The binder covers a patch of strands and loops on toluene-4-monooxygenase system protein C, a bacterial protein, where exposed hydrophobic side chains lie among acidic ones. Every structure and outcome here is a computed prediction, and none comes from an assay.

The target sequence is: MSAQLIKVCSTSDIPDGEMVEMPLLGAETTILLVRVHGVIRAFQSKCPHMDIPLCHGAFDGEIITCLEHLWQFDATSGAGIDPEDTRLQQHNVSVINSEVFVEFANIPLQRSACLKKDET

The starting binder, a nanobody, is: EVQLVESGGGLVQAGGSLRLSCAASGFISSDSKTTWYRQAPGKEREWVAAISSDGSSGYADSVKGRFTISRDNSKNTVYLQMNSLKPEDTAVYYCNVVEKESDGSLRFYWGQGTQVTVSS

A model of the two together, with the target as the first chain:
Amino acid sequence: MSAQLIKVCSTSDIPDGEMVEMPLLGAETTILLVRVHGVIRAFQSKCPHMDIPLCHGAFDGEIITCLEHLWQFDATSGAGIDPEDTRLQQHNVSVINSEVFVEFANIPLQRSACLKKDET
Amino acid sequence: EVQLVESGGGLVQAGGSLRLSCAASGFISSDSKTTWYRQAPGKEREWVAAISSDGSSGYADSVKGRFTISRDNSKNTVYLQMNSLKPEDTAVYYCNVVEKESDGSLRFYWGQGTQVTVSS
């Protein structure tokens, strides 16, 4: 499975100890960026239990807490803390010249989407 | 308003044990999680152990097998039993509660912390 590096943002767009949902340009999906102790990591944007954005929950600088059922994930590894048997899909991050790139496999087929408007 | 009070810290020799308590002074909903964090001088804050209202729990790798988190719902208190203590466990230990409010939002409560010092 080939992977593509997709530019997402500048490092200044994600403060340490925060999480931000970002669109993947060229795809009809989003990702979650977190910054943990200065290191930027990328995860799936939705809670694995329910289709609810993780960014609507809480992040305390260490632990991501999903809003719906308070599922918790270690922001460093993506591993489930409670419940322990779950995990966030993680994407590799590269920082080049203060630009944040995310490695994403299998770019979805682009459709003639209404999302091609100047506002989404 | 809910307040969290940590207690049970102190000075102990390496290999010893302490039990920390996190007592809540008000109502905390059944949709809540309690997490113990620690912060040593000059180091980043790190999570240690977490427990849900139903008793399921998770641990950081550095404390697995040595620390046990538990709760007593009748006393509105969460405990951290710390065994086989090492000098590197020296830190201020904080408890944190995240709960889901009736309006669907998440609220955090933090304690003031309790000092644990492990002498060699």

Numbering runs sequentially along each chain, without an antibody scheme. Binder K33 forms a salt bridge with target D82, and binder L106 rests against target G57, A58, T65, L67 and L70. The binder's framework contributes Y37, E44, R45 and W47. All swaps are in the binder, and this design begins as the current lead.

Problem: In what direction, if any, would A50→H/I51→R move binding?

Solution: Sharply downward, the prediction says. In CDR2, A50 grazes target Q72 and I81, while I51 has no steady contact. The mutant has no reliable pose, so any explanation is inference: histidine may crowd the interface, or arginine may disturb the binder's fold.

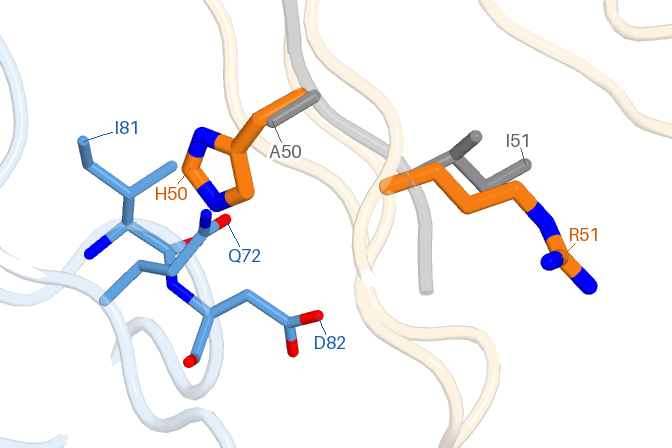
A50→H/I51→R laid onto the earlier pose near target Q72, I81 and D82, with old side chains gray, new ones orange and target residues blue. In every panel, a dashed line is a polar contact in that particular model; the text goes by what most predictions agree on, which may be fewer bonds.

Problem: Following S52→E/S56→G, how does the binder compare with the current lead?

Solution: It is predicted to bind far worse. Both CDR2 serines face target D82, S52 brushing it and S56 hydrogen-bonding to it. No dependable pose emerges, but glycine lacks that hydroxyl, and glutamate plausibly repels the aspartate.

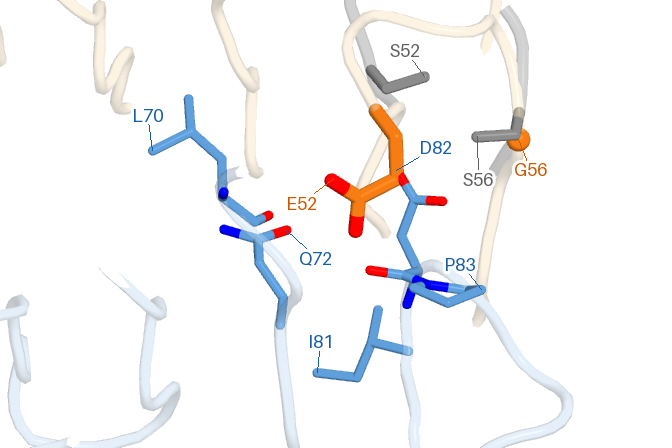
S52→E/S56→G overlaid on the earlier pose, with target L70, Q72, I81 and D82.

Problem: Would you estimate that S57→T/G58→S improves, impairs or maintains binding?

Solution: It likely impairs predicted binding. Both original CDR2 residues lightly touch target I81 and E84. The mutant's placement is uncertain, and the contacts do not explain why such modest swaps cost anything.

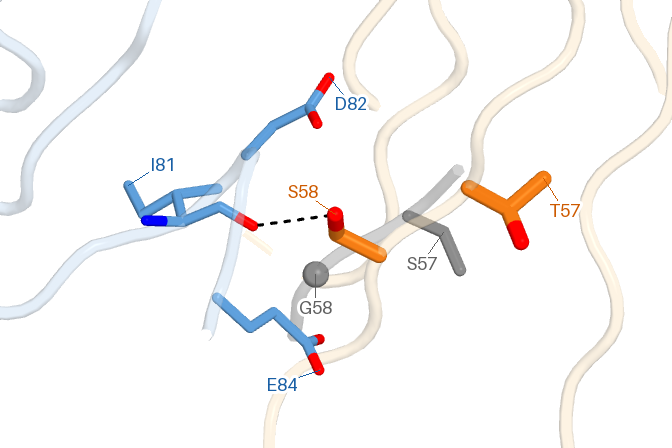
S57→T/G58→S beside target I81, D82 and E84.

Problem: What is the binding consequence of S52→K/S57→N/S105→F?

Solution: Greatly reduced binding is predicted. These serines only skim the target: S52 at D82, S57 at I81 and E84, and S105, in CDR3, at L67. Lysine might seem suited to an aspartate, yet no convincing pose forms. Added bulk may outweigh any attraction.

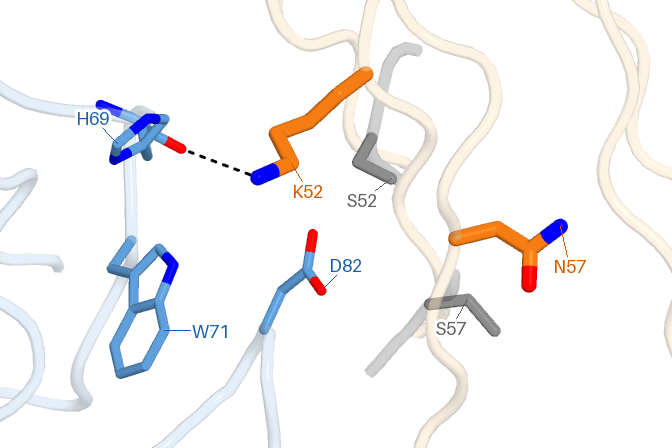
S52→K/S57→N with target H69, W71 and D82.

Problem: Does Y59→K/K100→E impair binding?

Solution: Yes, modelled binding is impaired. Y59 in CDR2 has little contact with target E84, but K100 in CDR3 makes a salt bridge and a backbone hydrogen bond with target E68. The new pose is unresolved, though putting acid against acid is a reasonable suspect.

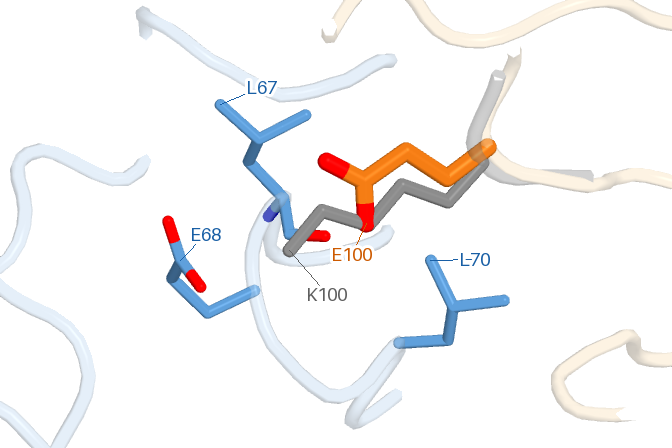
K100→E near target L67, E68 and L70.

Problem: Which way, if at all, would A50→Y/S52→K/S105→R shift binding?

Solution: Steeply downward, by prediction. Three small residues, lying lightly against target Q72 and I81, D82, and L67 respectively, all become large. No trustworthy pose results, and crowding again seems possible.

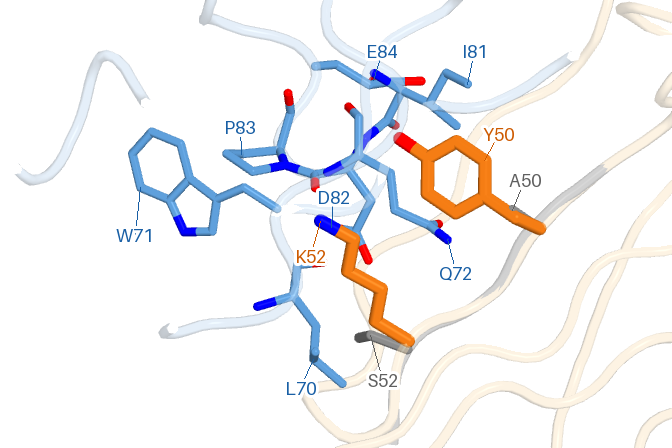
A50→Y/S52→K laid onto the earlier pose near target L70, Q72, I81 and D82.

Problem: After E99→T/K100→Y, how does the binder compare with the current lead?

Solution: It is predicted to bind better, and both swaps are carried forward. CDR3 position 99 has no steady contact either way. Y100 gives up lysine's bonds to target E68, packs against target L67 and L70, and hydrogen-bonds to the L67 backbone. Binder V98 also gains packing on target T65. Covering exposed leucines may be worth more than a surface salt bridge, although T99 could contribute indirectly.

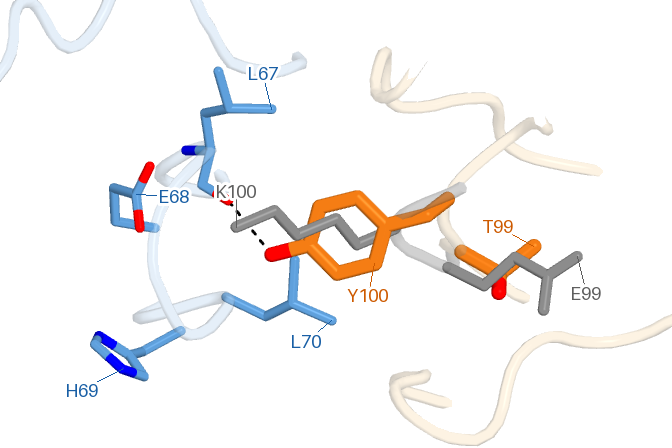
E99→T/K100→Y beside target L67, E68, H69 and L70.

Problem: Is G58→W/Y100→V likely to improve, impair or maintain binding?

Solution: It likely impairs binding severely, according to the prediction, which finds no secure pose. Tryptophan may not fit where glycine skirts target I81 and E84. Valine is hydrophobic, but probably too short to replace tyrosine across target L67 and L70.

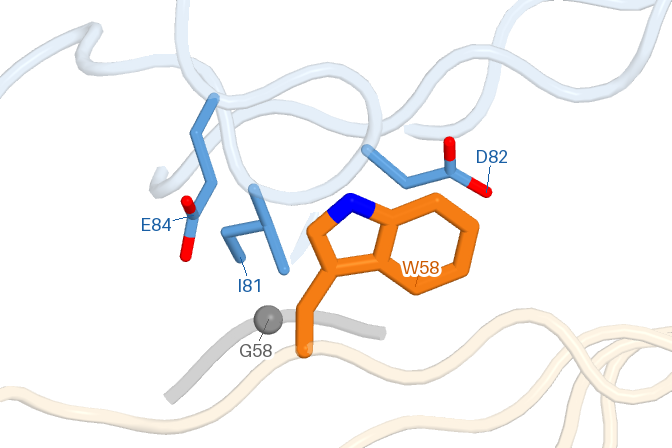
G58→W with target I81, D82 and E84.

Problem: How would you summarise the effect of K33→L/Y100→S/L106→W on binding?

Solution: Computed binding is much reduced, with no settled pose. Leucine cannot reproduce the CDR1 lysine's salt bridge to target D82 or its hydrogen bonds to the L70 and D82 backbones. Serine removes the ring covering the target leucines, and tryptophan may overfill L106's site. Any of these could be responsible.

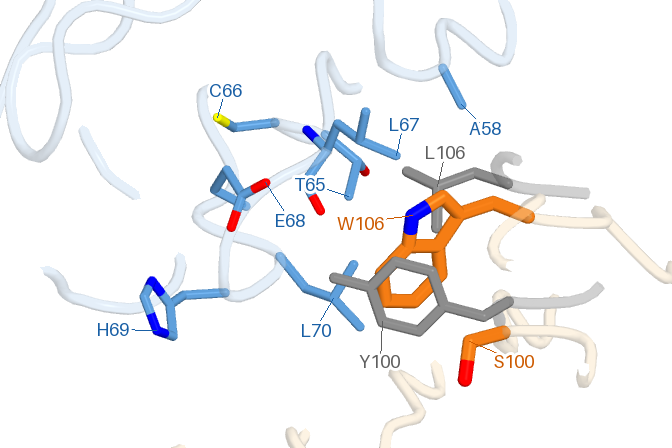
Y100→S/L106→W overlaid on the earlier pose, with target A58, T65, L67 and L70.

Problem: Does A50→V/G58→N impair binding?

Solution: No, it improves predicted binding, and this mutant becomes the current lead. V50 packs on target I81, which alanine only grazed. N58 turns a faint contact into hydrogen bonds with target E84 and the I81 backbone, plus packing on E84, while binder Y59 loses its backbone bond to E84. Valine may fill space too tight for a ring, and asparagine may reach partners that serine cannot. Neither swap is tested alone.

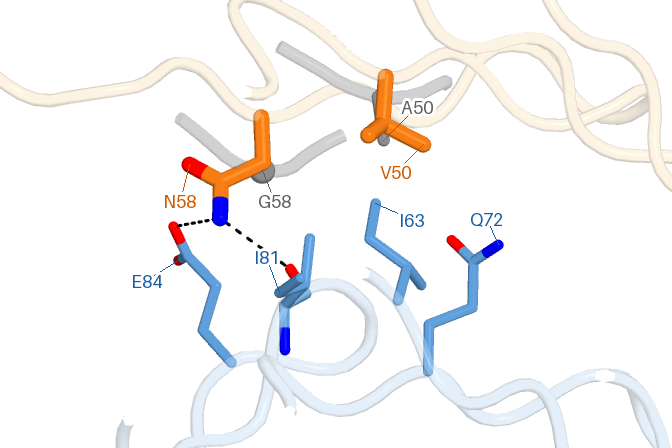
A50→V/G58→N near target I63, Q72, I81 and E84.

Problem: In what direction, if any, would S52→Q/Y100→S move binding?

Solution: Far downward, in the model. The mutant cannot be placed with confidence. Serine presumably uncovers target L67 and L70, and glutamine, though neutral, may be too long for the spot beside target D82.

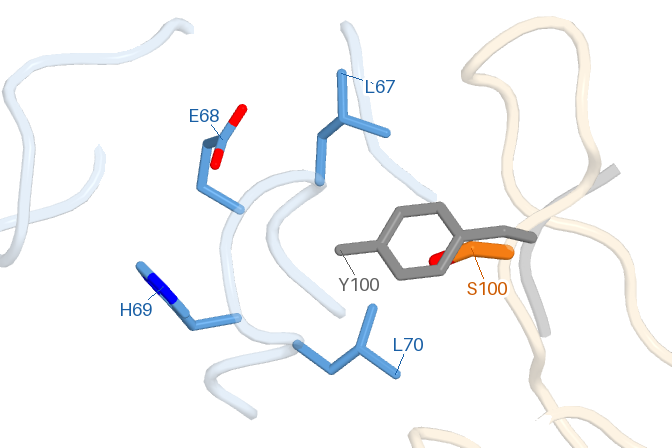
Y100→S beside target L67, E68, H69 and L70.

Problem: Following S32→Y/S52→Y/G104→L, how does the binder stand against the current lead?

Solution: It is expected to bind much worse. S32 in CDR1, S52 in CDR2 and G104 in CDR3 make glancing contact with target L70, D82 and L67 respectively. With no credible pose the cause stays open, but a light contact need not mean spare room.

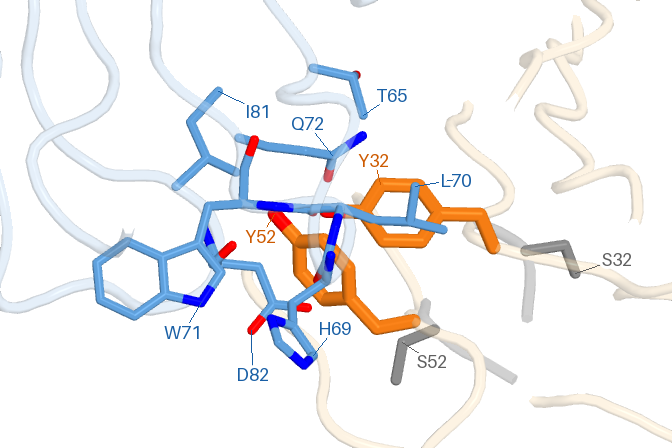
S32→Y/S52→Y laid onto the earlier pose near target L70, Q72 and D82.

Problem: Would you estimate that N96→K/Y100→P/L106→G improves, impairs or maintains binding?

Solution: It likely impairs predicted binding heavily, and the pose is undetermined. N96 only brushes target D60, whereas Y100 and L106 both cover target L67 and L70. Proline and glycine probably strip away that packing and may reshape CDR3.

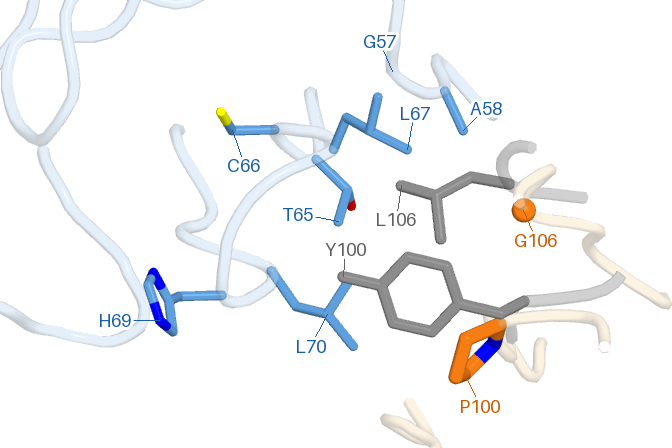
Y100→P/L106→G overlaid on the earlier pose, with target A58, T65, L67 and L70.

Problem: What does T35→R/L106→E mean for binding?

Solution: Predicted binding is greatly reduced. T35 in CDR1 sits lightly against target I63, and L106 occupies a largely nonpolar patch. No firm pose is found, but burying a charge at either place would probably be costly.

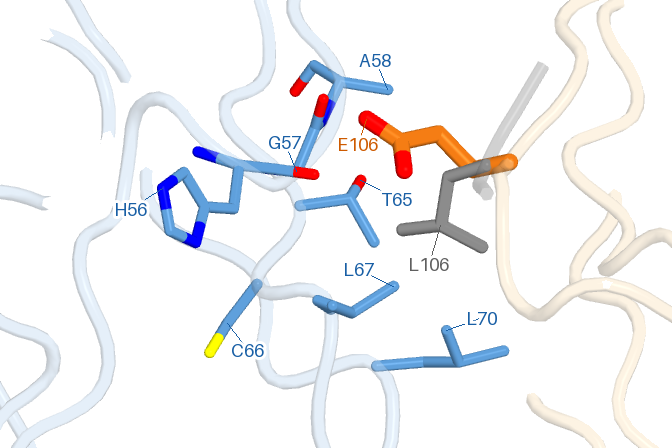
L106→E laid onto the earlier pose near target G57, A58, T65, L67 and L70.

Problem: Does D54→E/Y59→D/S105→T impair binding?

Solution: No, predicted binding improves, and all three swaps join the current lead. CDR2 positions 54 and 59 have no steady contact before or after, and T105 grazes target L67 as serine did. Binder N58 even loses its hydrogen bond to target E84. The contacts do not explain this gain.

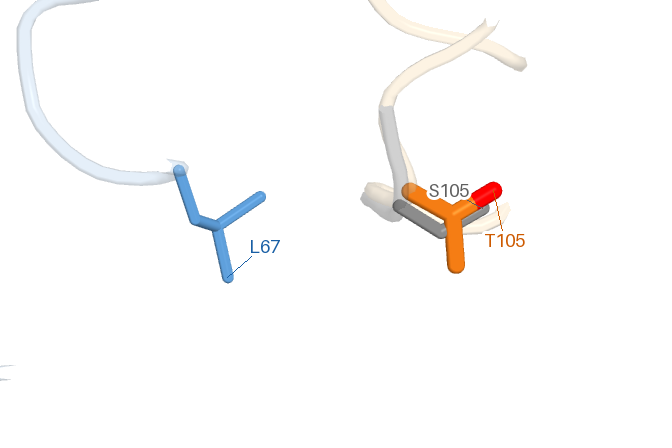
S105→T beside target L67.

Problem: Which way, if at all, would S56→I/Y100→D shift binding?

Solution: Sharply downward, as computed. I56 loses serine's hydrogen bond to target D82, and D100 hardly reaches target L67 and L70. Binder D31 gains packing on L70, and N58 regains its bond to E84. However, binder Y37, W47 and W110 lose their contacts with target I63, D74 and D60 respectively. The two swaps seem to loosen the wider interface.

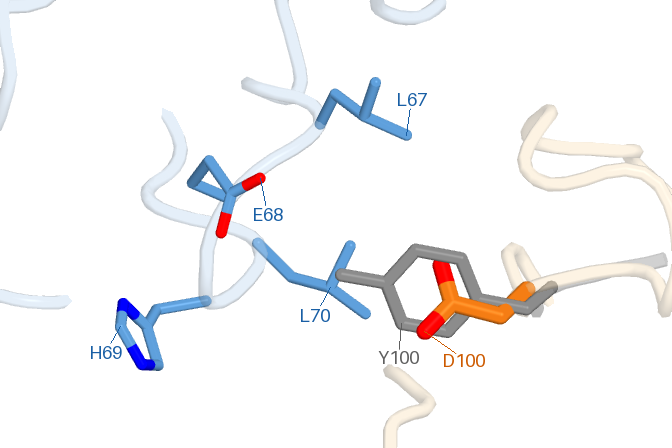
Y100→D near target L67, E68, H69 and L70.

The best design carries A50→V/D54→E/G58→N/Y59→D/E99→T/K100→Y/S105→T. It has a confidently modelled interface and is predicted to bind far better than the start.

Its sequence is: EVQLVESGGGLVQAGGSLRLSCAASGFISSDSKTTWYRQAPGKEREWVAVISSEGSSNDADSVKGRFTISRDNSKNTVYLQMNSLKPEDTAVYYCNVVTYESDGTLRFYWGQGTQVTVSS

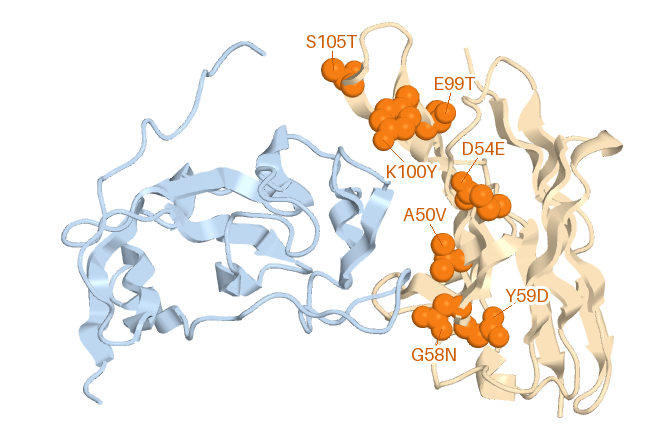
The whole final complex, with the target pale blue, the binder pale orange and side chains that differ from the start as orange spheres.

The predictions favor a binder that covers the target's hydrophobic residues and offers polar partners at their edges. Target L67 and L70 suit tyrosine at binder position 100 and leucine at 106, with V98 against target T65. Target I81 suits a compact valine at 50 and an asparagine at 58 that bonds to its backbone. Target D82 pairs with lysine at 33 and a serine hydroxyl at 56. Binder Y37, E44, W47, F108 and W110 complete the interface across target H37, F59, D60, E62, I63 and D74.

The predictions disfavor rings at binder position 50, longer side chains at 52, shorter or acidic replacements for Y100, and glycine, glutamate or tryptophan at 106. Because every mutant combines swaps, these preferences remain inferences.